# Tuning a minibinder against a Roseibium DUF2493 protein

The target, a DUF2493 domain-containing protein from Roseibium: MLNVIVTGGRDYDDGPFVSETLSKLHASRSGPITRLVNGGARGVDTFAKDWAIANGVQVVTVKADWDRFGKGAGPIRNREMAFGYPDSTLVAFPGNSGTKDMIQVALDHGMMILQYGEPANNEPDLFGGLRSSFAHV

The starting design, a minibinder of 77 residues: MKKGPRIEAKKLDENRIYVEGSKFSSETGRELLKFSTILSKEGVLEFLEFVLSVLDPDDPDESAMMELIRKVMKELQ

The predicted pose of the binder on its target:
Amino acid sequence: MLNVIVTGGRDYDDGPFVSETLSKLHASRSGPITRLVNGGARGVDTFAKDWAIANGVQVVTVKADWDRFGKGAGPIRNREMAFGYPDSTLVAFPGNSGTKDMIQVALDHGMMILQYGEPANNEPDLFGGLRSSFAHV
Amino acid sequence: MKKGPRIEAKKLDENRIYVEGSKFSSETGRELLKFSTILSKEGVLEFLEFVLSVLDPDDPDESAMMELIRKVMKELQ
């Protein structure tokens, strides 16, 4: 059984790819997916939520509180997901700085991470403590 | 040119290893899946077993990745 946190871009528009990817994981040896956590944004979050509803999978939506936290609401929400649901695998789709933050947070929490599609702008800063020898090659 | 699957491991400190692997499309050369984690050596073996469990042995690109994963796991034991 597999619990997931899904992240990805607000402007990502390949809903069928998100659905196909989640269905493959759901049918895999690690499946079924039993809980899907998402950030409540448009794009990947919405596609993932819709997939979970259609497949009878528990949905947890953790929305950013922009009214309370302003510009920091997104990063705070990402940390709430990781802290609140630490037994999750992160499943990432193409995105931008918010997706990169979520991947880094998940790595720092020791999560297993699956990144699907084109990850070019999603690369975390993995070498903060070891940057001197590898970061610049 | 076609890219084959890859797995790399980098020691972060005495207790933590970063592992990543990538599967590329044989048709387009694009990265289709990147998997990664930061774990102890023992945790990395569990992680690689997890990755094996989510791959499709009937997909030629994923089967090639599965063979590489098994080889790396054997070398780590």

Let's begin with the site. The binder's third strand paired, backbone to backbone, with the target from Ile113 to Gly117. Its first helix covered a largely hydrophobic patch that included target Leu2, Leu25, Met112 and Leu114, while its first two strands reached target Leu107, Leu126 and Phe127. Keep in mind that every structure and binding effect here was computed, not measured.

## 1. K10E, L33K, T37I

The variant with K10E, L33K and T37I was predicted to bind far more weakly than the starting design. Binder Leu33 had rested against target Leu114 and Tyr116, a plausible place for a charge to be costly. No reliable pose emerged to test that idea.

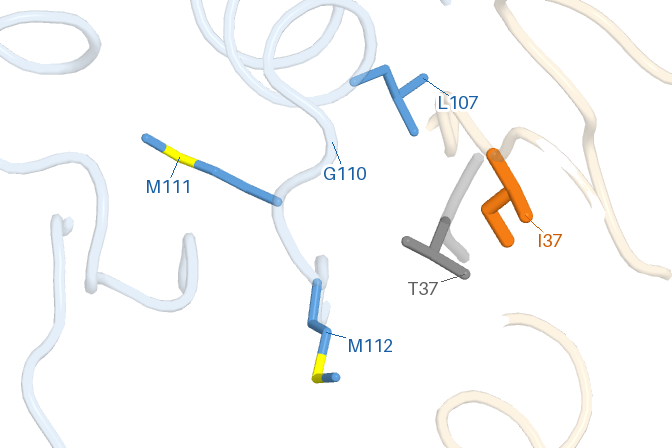
T37I near target Met111 and Met112, overlaid on the earlier pose, with the old side chain gray, the new one orange and target residues blue. Dashes in these pictures mark polar contacts in a single prediction; some don't hold up in repeat predictions, and the text doesn't count them.

## 2. L33M, S36W, F50M

Predicted binding was much weaker with L33M, S36W and F50M. Binder Ser36 had paired with the backbone of target Ile113, and binder Phe50 had covered the hydrophobic patch. The new complex was uncertain, but tryptophan may have crowded the strand, or methionine may have filled the patch less well.

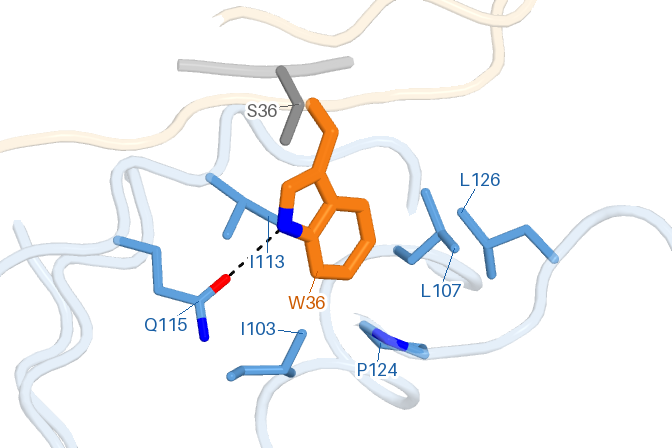
S36W among target Leu107, Ile113, Gln115 and Leu126.

## 3. K10R, Y18F, E20P

K10R, Y18F and E20P made a far poorer predicted binder, with no dependable placement. Binder Glu20 had sat near the like charge of target Glu123, so removing it might sound helpful. Proline, though, lacks a backbone amide hydrogen and could have disrupted the second strand.

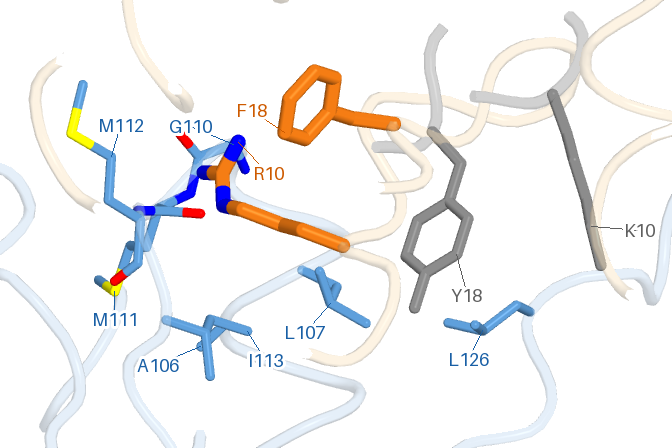
K10R and Y18F overlaid on the earlier pose, with target Leu107, Ile113 and Leu126.

## 4. F35Y, L39M, F47I

Together, F35Y, L39M and F47I were expected to reduce affinity sharply. Binder Phe35 and Leu39 had only grazed the target, whereas Phe47 had leaned on target Met112. Without a trustworthy new pose, the contacts left so large a loss unexplained.

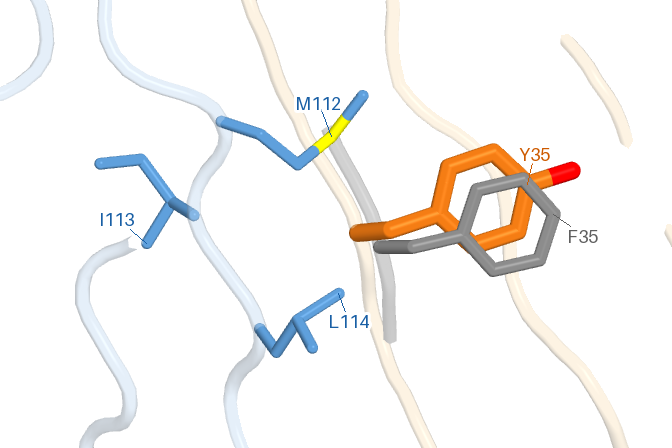
F35Y beside target Met112, Ile113 and Leu114.

## 5. K11F, F47Y, F50P

With K11F, F47Y and F50P, predicted binding fell steeply. Consider what binder Phe50 had touched: target Leu2, Ser30, Thr89, Met112 and Leu114. Proline removed that broad ring and probably distorted the helix too, although no firm model of the complex was available.

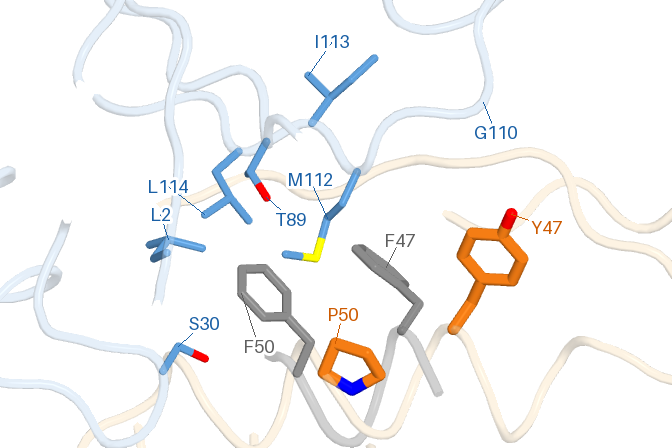
F50P and F47Y with target Leu2, Thr89, Met112 and Leu114.

## 6. F35H, T37V, I38V

The combination of F35H, T37V and I38V was predicted to bind much more weakly, and its position was unresolved. Binder Thr37 had hydrogen-bonded to the backbone of target Met111, and binder Ile38 had met target Leu107. The valines removed a hydroxyl and some bulk, but we could not assign blame among three changes.

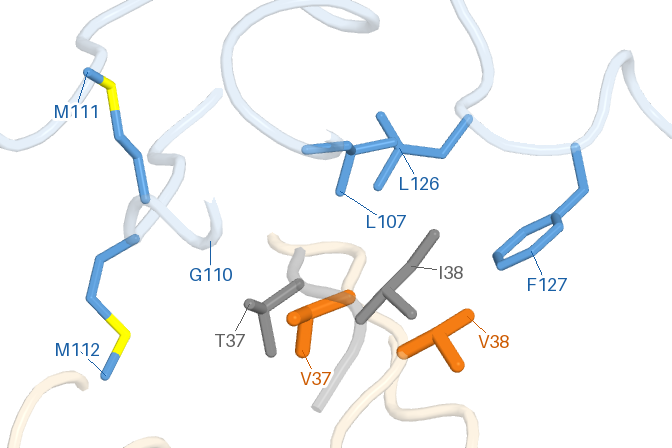
T37V and I38V near target Leu107, Met111 and Met112.

## 7. L12V, E31T, K34M

L12V, E31T and K34M left predicted binding about the same. In a shifted pose, binder Met34 kept the backbone bond to target Gln115, but exchanged lysine's salt bridge with Glu123 for contact with Leu126. Binder Val12 reached target Phe134, binder Thr31 only brushed target Pro119, and binder Tyr18 left target Leu126. Gains and losses perhaps cancelled, and the starting design remained the current lead.

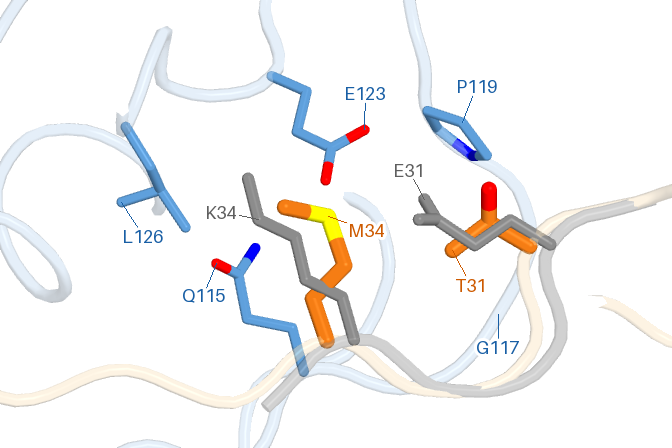
K34M and E31T with target Gln115, Pro119, Glu123 and Leu126.

## 8. L12V, K34H, I38F

The variant carrying L12V, K34H and I38F was a much poorer predicted binder and could not be placed reliably. L12V and loss of the Lys34 salt bridge had both been tolerated in variant 7. Suspicion therefore fell on histidine itself, or on the larger ring at binder position 38 facing target Leu107.

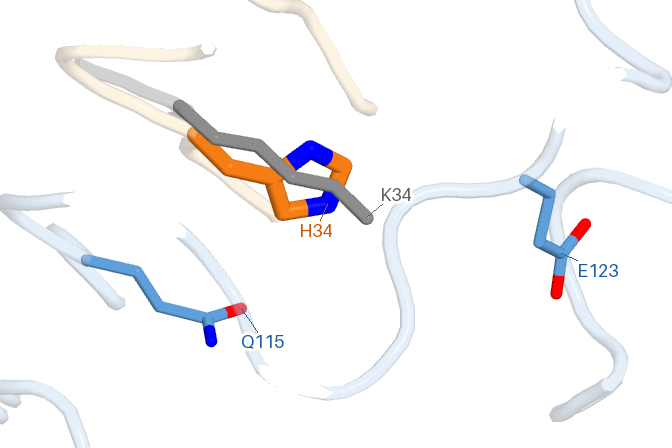
K34H beside target Gln115 and Glu123.

## 9. Y18P, S36T, F50A

Y18P, S36T and F50A were expected to reduce affinity greatly. Binder Tyr18 had lain against target Leu107 and Leu126, so this variant lost rings from two separate parts of the interface and put proline into a strand. Any of those might explain why no convincing complex appeared.

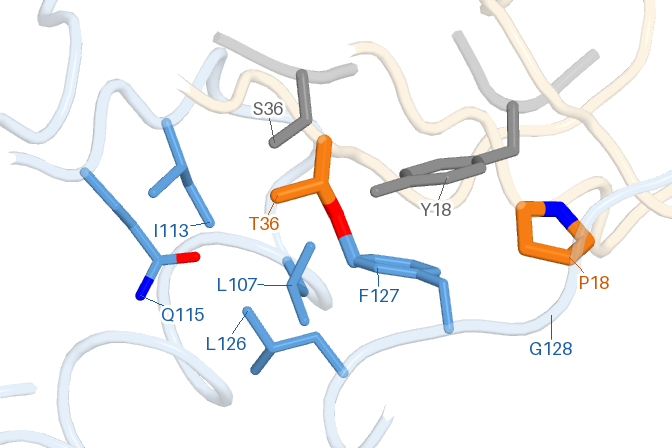
S36T and Y18P with target Leu107, Ile113 and Leu126.

## 10. L32Y, F35W, S53Q

Predicted binding became far weaker after L32Y, F35W and S53Q. Binder Ser53 had hydrogen-bonded to target Ser30 and to the backbone of Arg29. All three replacements were larger, so crowding was a reasonable guess, though the pose was too uncertain to confirm it.

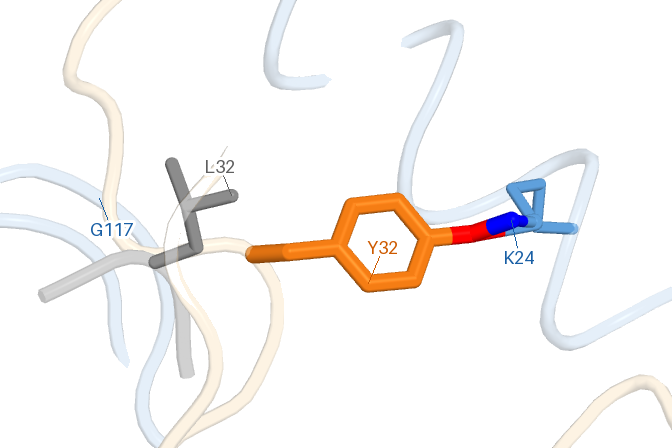
L32Y near target Lys24 and Gly117.

## 11. E31P, T37V, L39K

The variant with E31P, T37V and L39K was predicted to bind far more tightly and became the current lead. As the pose shifted, binder Val37 gave up threonine's hydrogen bond to target Met111 and settled against Met112, a natural partner for a nonpolar side chain. Binder Lys39 gained a hydrogen bond to the backbone of target Gly110, while binder Pro31 only skimmed the target loop around Pro119.

Notice that T37V had also appeared in variant 6. The same change belonged to a large predicted loss and a large predicted gain, so the credit here went to the combination.

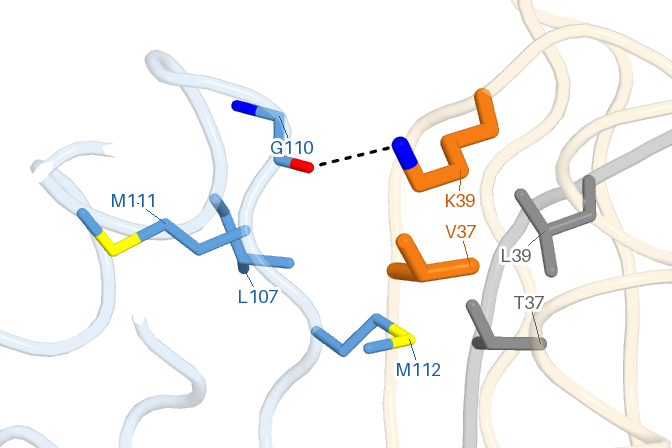
T37V and L39K with target Gly110, Met111 and Met112.

## 12. K10L, Y18E, K34Q

Against the new lead, K10L, Y18E and K34Q gave a far poorer predicted binder with no settled pose. In that lead, binder Tyr18 touched target Leu107, and binder Lys34 met target Gln115 but no longer made a salt bridge. Putting a carboxylate beside a leucine was one plausible cost.

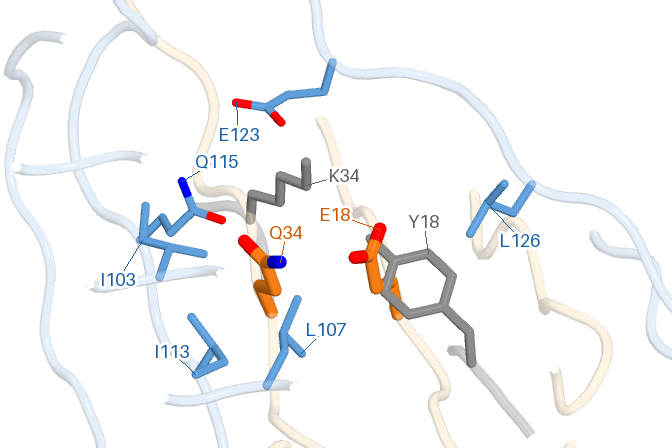
K34Q and Y18E overlaid on the earlier pose, with target Leu107, Gln115 and Glu123.

## 13. K2L, R30Y, F47E

Expected affinity was essentially unchanged by K2L, R30Y and F47E, and they were not kept. Binder positions 2 and 30 made no lasting contact, and Glu47 still lay against target Met112. The pose moved, bringing binder Phe35 and Val51 onto that methionine, which perhaps compensated for the missing ring. Binder Lys39 touched target Gly110 but lost its hydrogen bond.

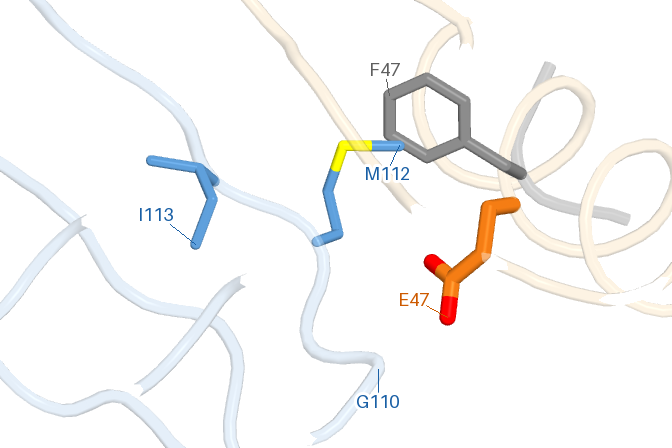
F47E beside target Gly110, Met112 and Ile113.

## 14. E8R, S40D, V54I

E8R, S40D and V54I were expected to enhance affinity, and all three entered the current lead. Binder Glu8 had sat near target Asp125. Arginine removed that clash of like charges and, in a shifted pose, lay against target Phe127 and Phe134. Binder Ile54 kept valine's contact with target Leu25 and extended to Ser28 and Leu114, while binder Asp40 found no steady partner. Better charge matching, fuller packing or both could have helped.

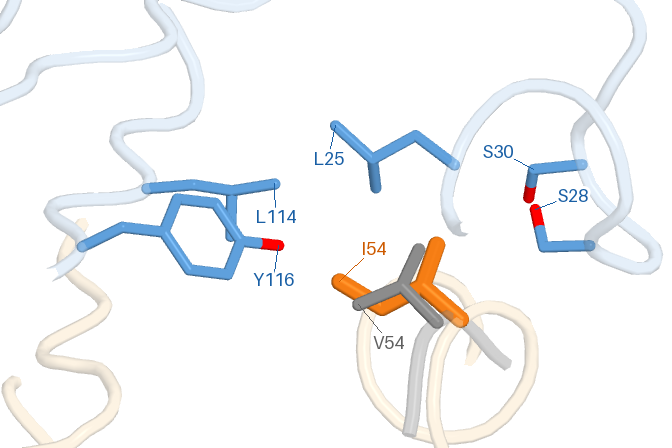
V54I among target Leu25, Ser28 and Leu114.

## 15. K23I

The single change K23I made a better predicted binder and was carried forward. Here we could name the responsible change, yet neither residue at binder position 23 held any steady contact with the target. Elsewhere, binder Ala9 and Val72 met target Phe134 as binder Arg8 left it, and binder Leu33 gained target Gln115. The effect was presumably indirect, perhaps because isoleucine suits a strand.

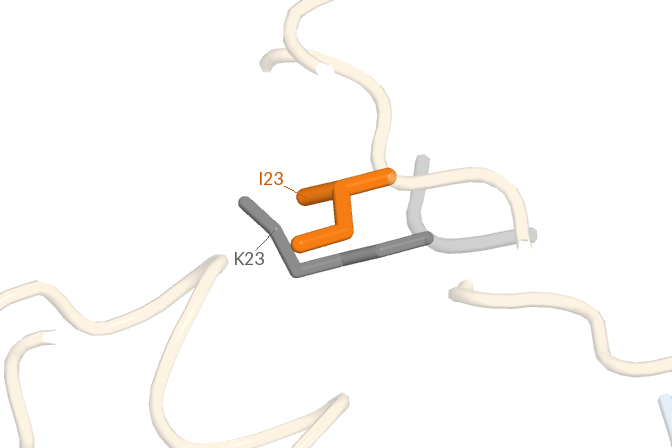
K23I, with no target residue near enough to be drawn.

## 16. A9K, K11P, L32E

With A9K, K11P and L32E, the design was predicted to bind far more weakly and lacked a credible pose. The small binder Ala9 had fitted against target Phe134, where lysine may have been too large. Proline in the first strand, or a new charge where the binder paired with target Gly117, could also have hurt.

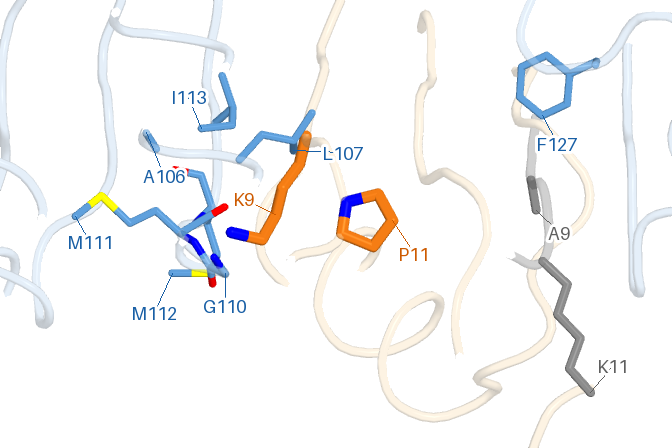
A9K and K11P overlaid on the earlier pose, with target Leu107, Met112 and Phe127.

## 17. I7M, A9P, P31A

Predicted binding was weaker with I7M, A9P and P31A. Binder position 7 stayed marginal, binder Pro9 lost alanine's contact with target Phe134, and binder Ala31 only grazed target Glu118 and Pro119, where proline had nestled. Also gone were the contact of binder Lys10 with target Phe127, the salt bridge from binder Arg30 to target Glu118, and the backbone bond from binder Leu32 to target Gly117. Moving prolines around may have reshaped the neighbouring backbone.

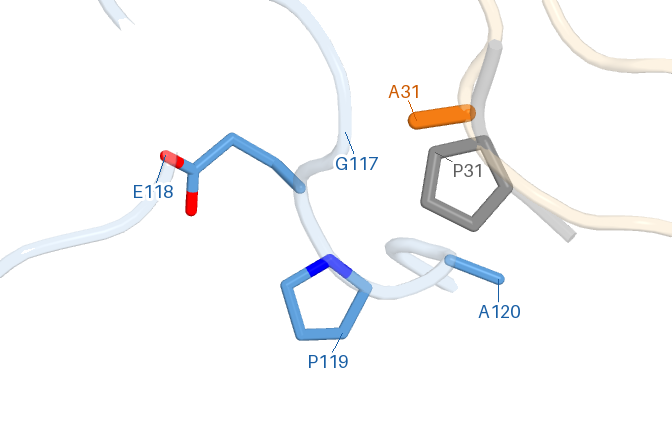
P31A beside target Gly117, Glu118, Pro119 and Ala120.

## What the predictions favored

The best design overall was variant 15: MKKGPRIRAKKLDENRIYVEGSIFSSETGRPLLKFSVIKDKEGVLEFLEFVLSILDPDDPDESAMMELIRKVMKELQ

It carried E8R, K23I, E31P, T37V, L39K, S40D and V54I. It was predicted to bind far more tightly than the start, with a confidently modelled interface.

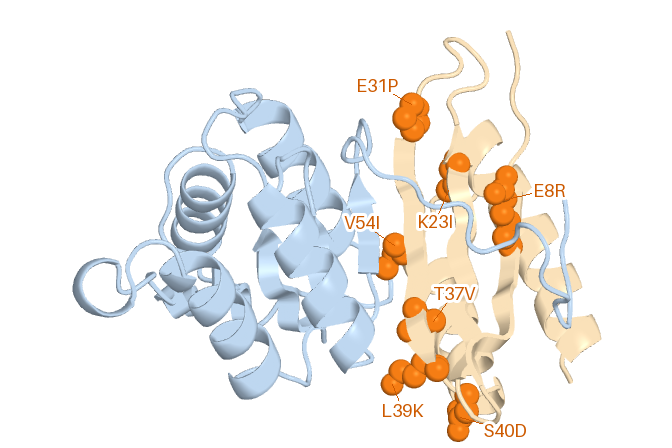
The final complex, with the target pale blue, the binder pale orange and side chains that differ from the start as orange spheres.

So what did this target want? The predictions favored a paired strand, with binder positions 32, 34 and 36 bonded to the backbone of target Gly117, Gln115 and Ile113. Along it, nonpolar binder Leu33, Val37 and Ile38 met target Leu114, Met112 and Leu107, respectively, and binder Lys39 offered a hydrogen bond to target Gly110.

On the binder's first helix, they favored aromatic Phe50 and branched Ile54 over the hydrophobic patch, with small, polar Ser53 beside target Arg29 and Ser30. On the sheet, they favored aromatic Tyr18 against target Leu107, positive Arg8 near target Asp125 and Phe127, and small Ala9 against target Phe134. The side chains at binder positions 34 and 47 looked more negotiable.

The predictions disfavored variants that put proline into strands or the helix, placed charges against nonpolar contacts, replaced Phe50, or added bulky rings to the paired strand. Since those changes always arrived in groups, take them as patterns to avoid, with the individual causes still unproven.